Student: The target is a RelE/ParE family toxin of a type II toxin-antitoxin system from the DPANN group, possibly just one domain. Its sequence is: MKKPVAVIYVGEAKEAHLRLQKIAEEEKSKGITNSDNQRILNSLKQKEEILKSDPQYGDHIPRKYLNRKIIKKYGTDSIWRLEITGFWRALYTLTGDVVEIQALILDIMNHDDYSKLFGYRKK

The starting binder is an antibody Fv: VH: EVQLVQSGGGLVKPGGSLRLSCAASGITLSDEKMSWVRQAPGKGLEWVSVIKKSGSTYYADSVKGRFTISRDNSKNTLYLQMNSLRAEDTAVYYCARLVLDPFLTRILDYWGQGTLVTVSS VL: DIQMTQSPSSLSASVGDRVTITCRASQSIVDKLNWYQQKPGKAPKLLIYAADNLESGVPSRFSGSGSETEFTLTISSLHPDDFATYYCQQDALPYLFTFGQGTKVEIK

This is the structural model for those sequences.
């Protein structure tokens, strides 16, 4: 039996996740359904379950593609990319001990912010 | 230098089984994502399967339940077990390494030489 | 699934010609499009990744462009070595790759 996996939102991702939850709640109170924010939140829930059964589901970003700013911002050079709906991405790292693996969600960002972070040339 | 050397193809009757091998040198398969891609004669490329570093596996719908990707890390060899073979499985099968390029797109950068599988009565 | 449609399916050209191949996706894939070259009896070789970036060692006569649903591969001046079949491949859905049906470039 594999170790259990905990999915934990930290730092920037925790703040972003709380913000998404608040916006989605406000949208629901106004009768808004199936918004982009709600779709992103639902997709995050689905990806959490995937990570619990396969913590290496995402793409492990090769260290050579991580500049010093990125490593300093997240406090690790072992970063994974998780694709969620609408070309949103989450960044996470894997840690843990002898009894469990922790998938720490480091950031959640749209395509534009993701591209800026990695310095992509846009078309 | 990375090399992927394939073996195990051949002629097999419908309903039969066959195991393909892909021996790697210059890379350590336990550190890599590896994929199988096939090409029917005169046709285009079709993705078949991937095995991740963790050992988790993913399959195209056309082969799910019949094909099994695996690896033996002590032999640095990738396998594709093909069961319940059908005529439409006739193809050249390639093993390839799946990696991220500088723009973080998933690419297949090293390919084996290909192995022909023919499924015919 | 994201379906990739290439056009033309084949073309005849002479050395020195400018060749353009189009790949269309059934839905937006942003820039998640790769191009491969395959010669008879050989494994495919990556040419272009993320729509318009040349792989190391690929001649500069190859270029890519496009985004969202429509992409092109251009060979500015065809060389004898470029007679091959070209495939686009989408990378928008992890572990659900699809390839175009291919475009064969033949000697006229």
């Amino acid at each position: 039996m594999k170790k259990p996996v905990a999915v934990i939102y930290v730092g920037e991702a925790k703040e972003a996740h709380l913000r998404l939850q608040k916006i989605a709640e406000e949208e629901k109170s106004k009768g808004i359904t199936n918004s982009d924010n709600q779709r992103i939140l639902n997709s995050l829930k689905q990806k959490e379950e995937i990570l619990k059964s396969d913590p290496q589901y995402g793409d492990h970003i090769p260290r050579k593609y991580l500049n010093r700013k990125i490593i300093k911002k997240y406090g690790t050079d072992s970063i994974w990319r998780l694709e969620i709906t609408g070309f949103w991405r989450a960044l996470y790292t894997l840690t843990g001990d002898v009894v469990e693996i922790q998938a720490l969600i480091l950031d959640i960002m749209n395509h534009d912010d993701y591209s800026k972070l990695f310095g992509y040339r846009k078309k | 230098e990375v090399q992927l050397v394939q073996s195990g193809g051949g002629l097999v009757k419908p309903g039969g089984s066959l195991r393909l091998s892909c021996a790697a040198s210059g890379i350590t398969l336990s550190d890599e994502k590896m994929s199988w891609v096939r090409q029917a004669p005169g046709k285009g490329l079709e993705w078949v399967s991937v095995i991740k570093k963790s050992g988790s596996t993913y399959y195209a719908d056309s082969v799910k339940g019949r094909f099994t990707i695996s690896r033996d890390n002590s032999k640095n060899t990738l396998y594709l077990q093909m069961n319940s073979l059908r005529a439409e499985d006739t193809a050249v099968y390639y093993c390839a390494r799946l990696v991220l390029d500088p723009f973080l797109t998933r690419i297949l950068d090293y390919w084996g030489q290909g192995t022909l599988v023919t499924v015919s009565s | 699934d994201i379906q990739m449609t290439q056009s033309p399916s084949s073309l005849s050209a002479s050395v020195g010609d400018r060749v353009t191949i189009t790949c269309r996706a059934s839905q937006s894939i942003v820039d998640k499009l790769n191009w491969y070259q395959q010669k008879p009896g050989k494994a495919p070789k990556l040419l272009i990744y993320a729509a318009d970036n040349l792989e190391s060692g690929v001649p500069s006569r190859f270029s890519g462009s496009g985004s969202e649903t429509e992409f092109t591969l251009t060979i500015s001046s065809l060389h004898p070595d470029d007679f091959a079949t070209y495939y686009c491949q989408q990378d928008a859905l992890p572990y659900l790759f699809t390839f175009g049906q291919g475009t064969k470039v033949e000697i006229k």

Where is the site?

Tutor: It spans the target's loop from D54 to P62, strand residues R81, E83 and R89, and nearby aromatics including Y65, F87, F118 and Y120. All structures and binding changes here are computed, not measured. H: and L: mark the binder's heavy and light chains, each numbered sequentially; unprefixed residues are the target's.

Student: H:D101 in CDR-H3 only grazes Y65. Does the substitution H:D101->S improve or spoil binding?

Tutor: It is predicted to spoil it. The mutant has no reliable pose, which so faint a contact doesn't explain.

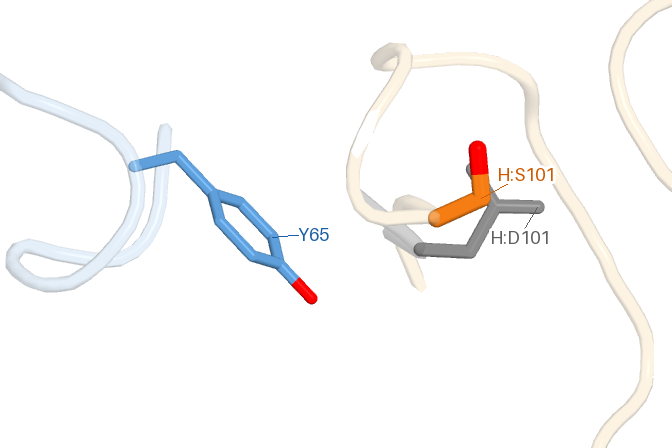
H:D101->S near Y65, with the old side chain gray, the new one orange and target residues blue. Here and below, any dashes link polar atoms that lie close in one sampled model; some don't hold up in repeat predictions, and the text doesn't count them.

Student: H:L100 rests against D59 and P62, its backbone hydrogen-bonding to Y65. H:P102 touches Y65, and L:P94 touches E83. How does H:L100->I with H:P102->H and L:P94->R rank?

Tutor: Below the current lead, still the starting design, in predicted binding. Its placement is uncertain. Replacing prolines may loosen the loops, but no substitution is isolated.

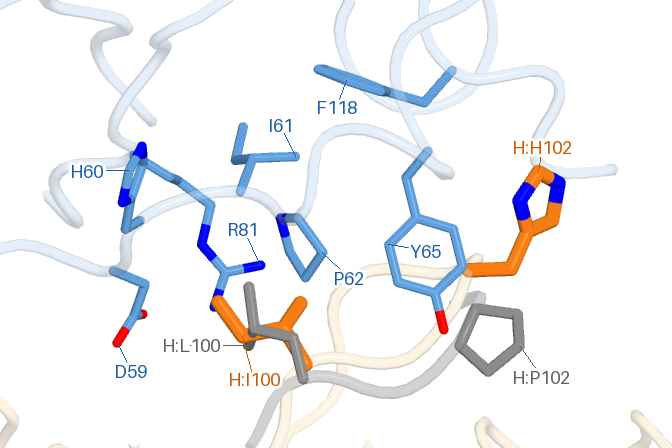
H:L100->I and H:P102->H near D59, P62 and Y65.

Student: H:D101 brushes Y65, L:S28 brushes F87, and L:A51 has no steady partner. Would H:D101->E, L:S28->D and L:A51->N disrupt binding?

Tutor: Yes, in the prediction. No convincing pose emerges, and these marginal contacts don't say why.

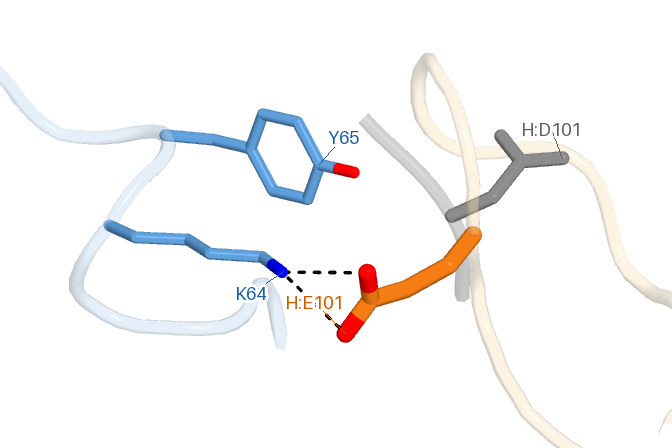
H:D101->E beside K64 and Y65.

Student: H:R106 forms salt bridges with D59 and E83, close to the positive R81. Does H:R106->H weaken or strengthen the grip?

Tutor: It weakens the modelled grip and leaves the pose unsettled. Histidine is shorter and mostly neutral, so it probably cannot bridge those carboxylates.

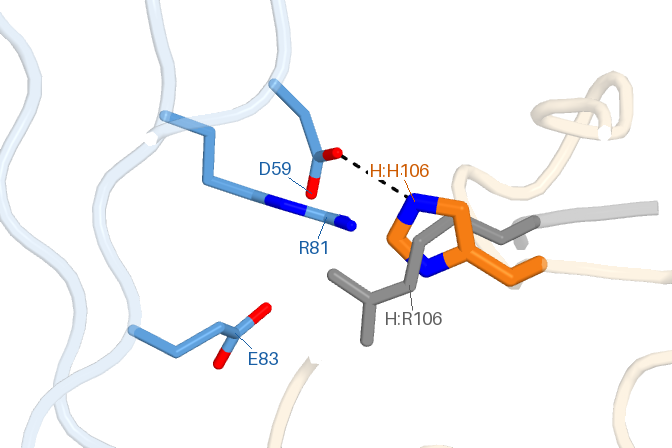
H:R106->H among D59, R81 and E83.

Student: H:L104 nestles among I61, Y65, F118 and Y120, its backbone hydrogen-bonding to R81. Does H:L104->K help or harm?

Tutor: It is expected to harm binding, and no dependable pose appears. Burying a charge in a hydrophobic pocket beside an arginine is probably costly.

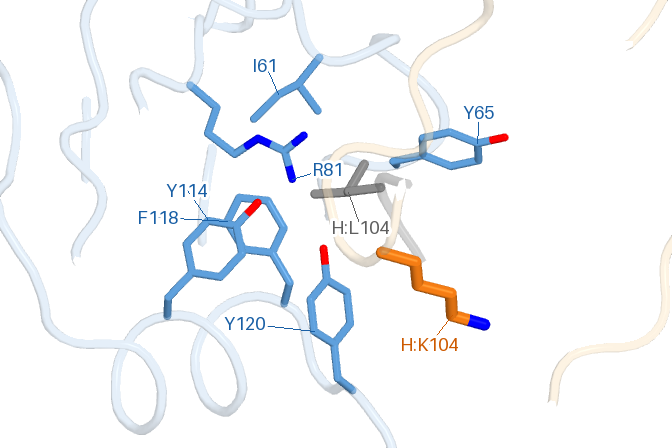
H:L104->K, overlaid on the earlier pose, among I61, Y65, R81, F118 and Y120.

Student: H:K33 pairs with D59, H:S56 hydrogen-bonds to D54, and L:D31 has no lasting contact. Where do H:K33->T, H:S56->Y and L:D31->E place the design?

Tutor: Below the current lead, by prediction, with its position unresolved. Leaving D59 without its lysine may matter, though the substitutions can't be separated.

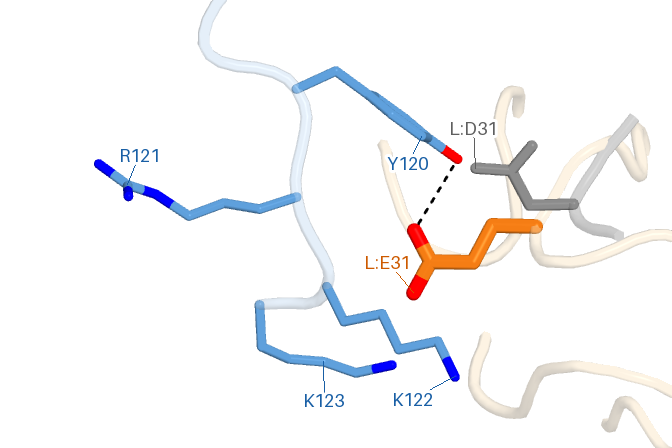
L:D31->E near Y120, R121, K122 and K123.

Student: H:S54 in CDR-H2 hydrogen-bonds to D54 and lies against Q56, also bonding to it through the backbone. Would H:S54->G disrupt binding?

Tutor: No, predicted binding improves, and this becomes the current lead. Glycine keeps only the backbone bond to Q56, while H:K52 gains one to the backbone of G58. Its freedom may let the loop settle better.

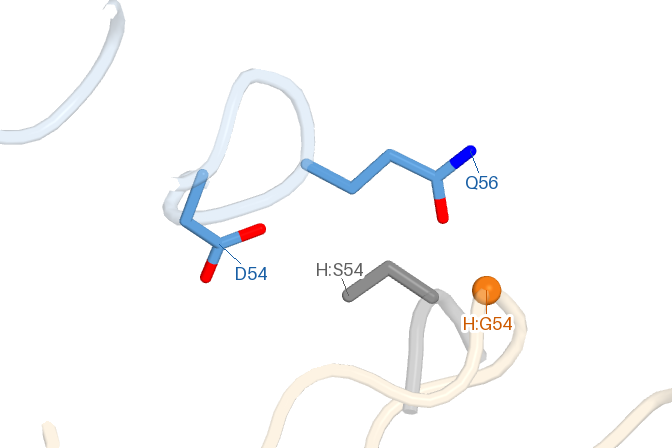
H:S54->G beside D54 and Q56.

Student: H:F103 now just skims Y120 and R121. What does H:F103->H do to the grip?

Tutor: It weakens it in the model, with no trustworthy pose. The contacts offer no clear reason.

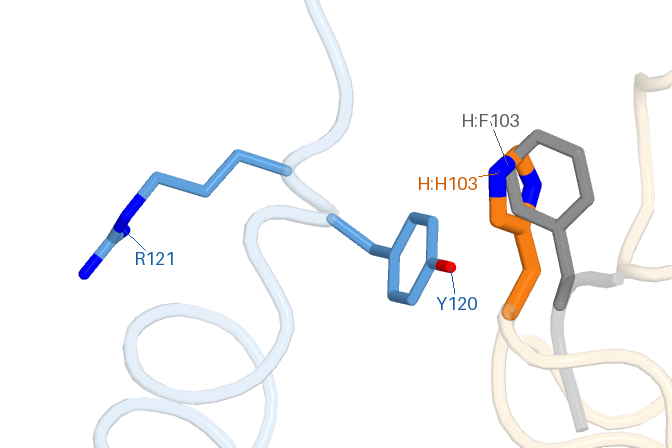
H:F103->H near Y120 and R121.

Student: H:K33 pairs with D59, H:Y58 hydrogen-bonds to D54 and touches Y57, and H:L104 meets Y65, F118 and R81. Do H:K33->R, H:Y58->W and H:L104->W improve or spoil binding?

Tutor: They are predicted to spoil it badly, and placement is unreliable. All are bulkier, so crowding is plausible, and tryptophan lacks the tyrosine hydroxyl.

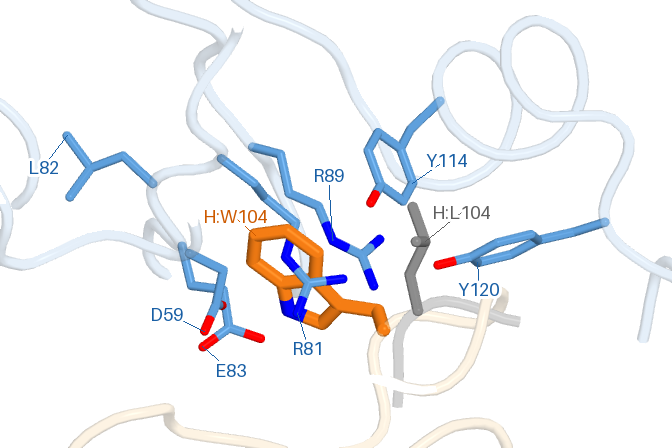
H:L104->W, overlaid on the earlier pose, near R81, Y114 and Y120.

Student: L:K32 in CDR-L1 sits near the like-charged R81 and R89, H:D101 grazes Y65, and H:F103 grazes Y120 and R121. How does H:D101->S with H:F103->H and L:K32->D rank?

Tutor: Above the current lead in predicted binding, so it takes over. L:D32 forms a salt bridge with R89, H:H103 settles against Y120, and H:S101 still grazes Y65, while H:L100 loses its backbone bond to Y65. Both heavy-chain substitutions hurt alone, so turning repulsion into attraction is a likely contributor, though L:K32->D is never isolated.

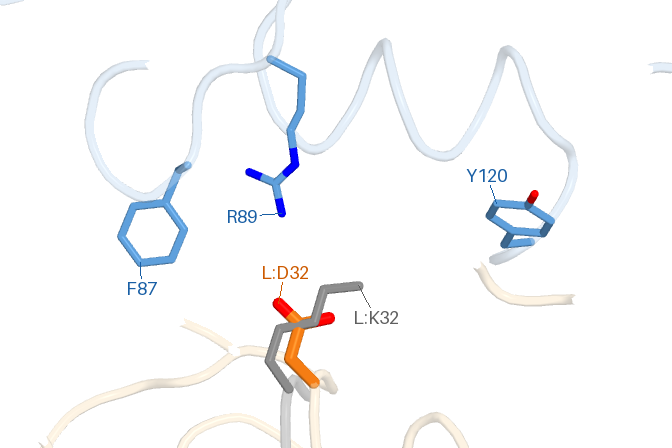
L:K32->D near F87, R89 and Y120.

Student: H:K52 and L:Y95 both lean on Y57 and hydrogen-bond to its backbone, H:K52 to that of Q56 too. H:L104 fills its pocket. Would H:K52->R, H:L104->G and L:Y95->S disrupt binding?

Tutor: Yes, severely, by prediction, with no credible pose. Emptying the pocket and removing the ring against Y57 could each contribute.

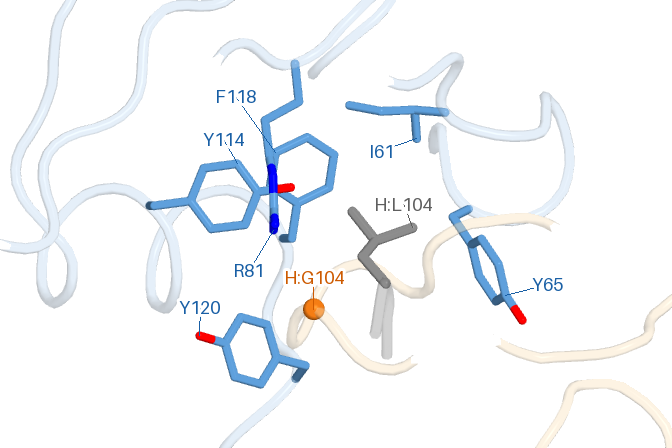
H:L104->G amid I61, Y65, F118 and Y120.

Student: H:S101 has only a glancing contact with Y65. Does H:S101->A loosen or tighten the grip?

Tutor: It greatly loosens the computed grip, and the pose becomes uncertain. That contact can't account for it; loop shape might.

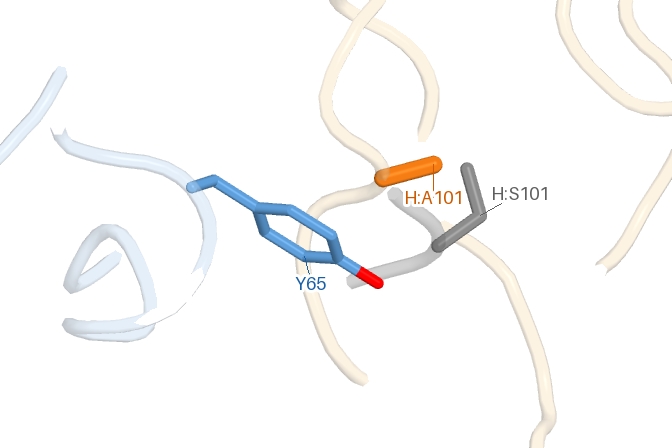
H:S101->A beside Y65.

Student: H:S101 grazes Y65, L:D32 pairs with R89, and L:P94 touches E83. Do H:S101->G, L:D32->E and L:P94->A improve or spoil binding?

Tutor: Seemingly neither, in the model, so the current lead stays. All keep those contacts, while H:S56 now presses on D54 and H:P102 leaves Y65. Either acid apparently reaches R89. Glycine's tolerance here suggests H:101 needs no hydroxyl.

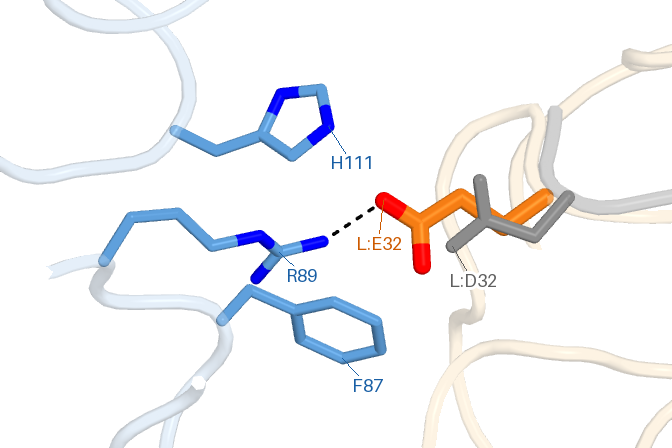
L:D32->E near F87, R89 and H111.

Student: H:K52 hydrogen-bonds to the backbone of Q56 and Y57 and lies along Y57. Where does H:K52->P rank?

Tutor: About level with the current lead in predicted binding, and it isn't kept. Proline only brushes Q56, but H:K33 gains a bond to the backbone of G58 and H:S56 presses on D54, perhaps compensating.

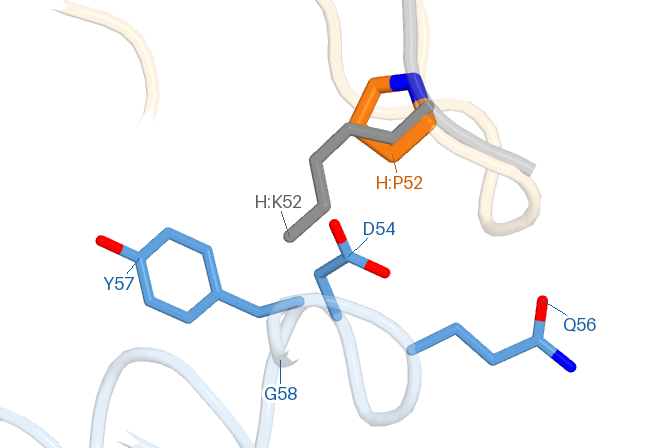
H:K52->P near D54, Q56, Y57 and G58.

Student: H:H103 rests on Y120. Would H:H103->F disrupt binding?

Tutor: Yes, predicted binding falls. Phenylalanine also rests on Y120, and H:S56 gains contact with D54, so the contacts don't explain it. The preferred ring has reversed since the earlier mutant, suggesting that it depends on H:S101, L:D32 or both.

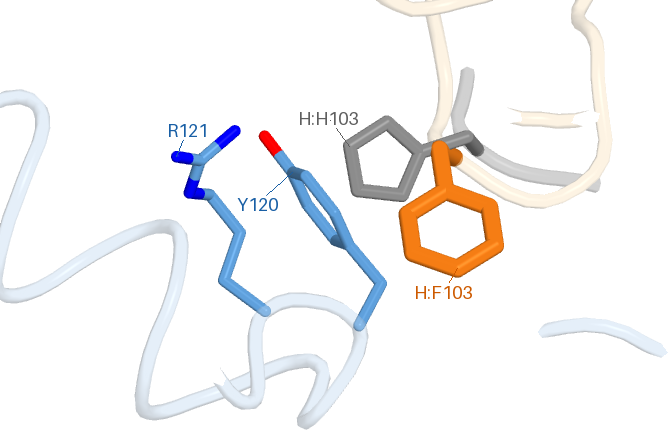
H:H103->F near Y120 and R121.

Student: H:K33 pairs with D59, H:K53 skims Q56 and H60, and H:L98 has no steady contact. Do H:K33->E, H:K53->S and H:L98->K weaken or strengthen the grip?

Tutor: They greatly strengthen the predicted grip, giving a new current lead. H:K98 takes over the salt bridge with D59, although H:E33 puts a like charge nearby. H:S53 skims Q56, and H:K52 stops leaning on Y57. Lysine may reach D59 better from CDR-H3, but the credit belongs to the set.

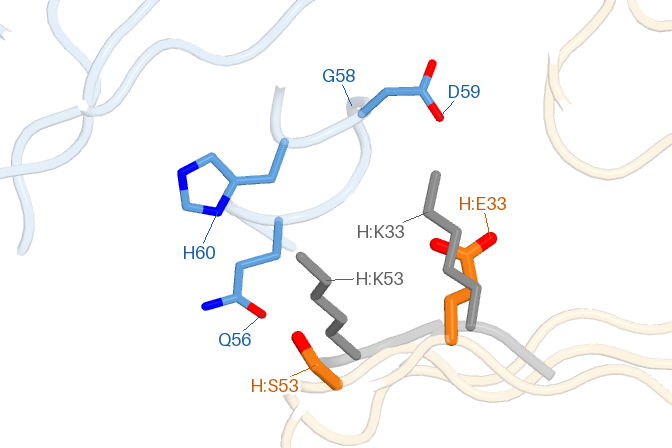
H:K33->E and H:K53->S near Q56, D59 and H60.

Student: H:S53 grazes Q56, H:S56 hydrogen-bonds to D54, and H:L100 lies against D59 and P62. Do H:S53->L, H:S56->P and H:L100->M help or harm?

Tutor: They are predicted to harm binding greatly. H:L53 still grazes Q56. H:M100 keeps the packing and restores the backbone bond to Y65, while H:K52 meets Y57 and L:S28 meets F87. But H:P56 touches D54 without hydrogen-bonding, and L:Y95 loses its bond to the Y57 backbone. Those polar losses may outweigh the gains.

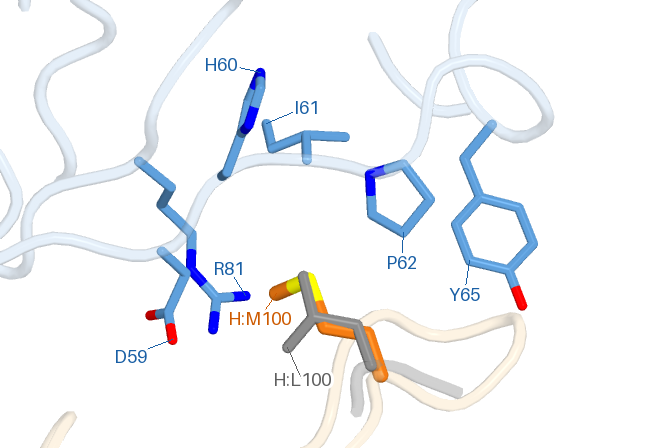
H:L100->M near D59, P62 and Y65.

Student: Which design is best overall?

Tutor: The one carrying H:K33->E, H:K53->S, H:S54->G, H:L98->K, H:D101->S, H:F103->H and L:K32->D. Its predicted binding is far better than the start's, with moderate confidence in the interface. Its sequence is: VH: EVQLVQSGGGLVKPGGSLRLSCAASGITLSDEEMSWVRQAPGKGLEWVSVIKSGGSTYYADSVKGRFTISRDNSKNTLYLQMNSLRAEDTAVYYCARKVLSPHLTRILDYWGQGTLVTVSS VL: DIQMTQSPSSLSASVGDRVTITCRASQSIVDDLNWYQQKPGKAPKLLIYAADNLESGVPSRFSGSGSETEFTLTISSLHPDDFATYYCQQDALPYLFTFGQGTKVEIK

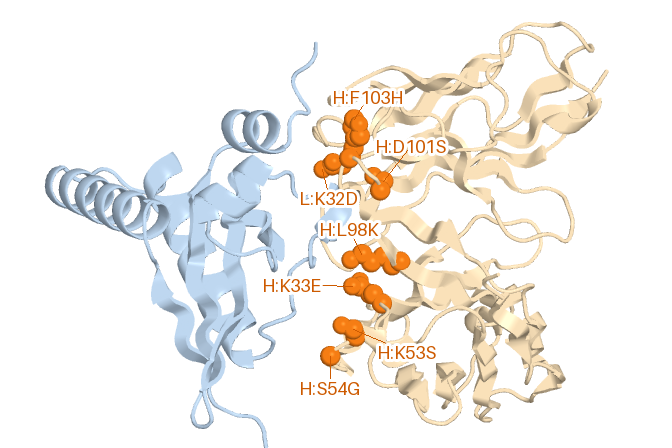
The final complex, target pale blue and binder pale orange, with side chains that differ from the start as orange spheres.

Student: What does this target want from a binder?

Tutor: The predictions favor complementary charges around a hydrophobic anchor: H:K98 and H:R106 for D59, with the arginine also reaching E83, an acid at L:32 for R89, and leucine at H:104 among I61, Y65, F118 and Y120. The favored design also has glycine at H:54, hydroxyls from H:S56 and H:Y58 for D54, and the rings of H:Y58 and L:Y95 against Y57.

They argue against lysine in the pocket, histidine at H:106 and alanine at H:101. With less certainty, since these come only in combinations, avoid glycine or tryptophan at H:104, losing the H:S56 hydroxyl, and a positive charge facing R89. Judge H:101 and H:103 alongside their neighbors, because their predicted effects shift with context.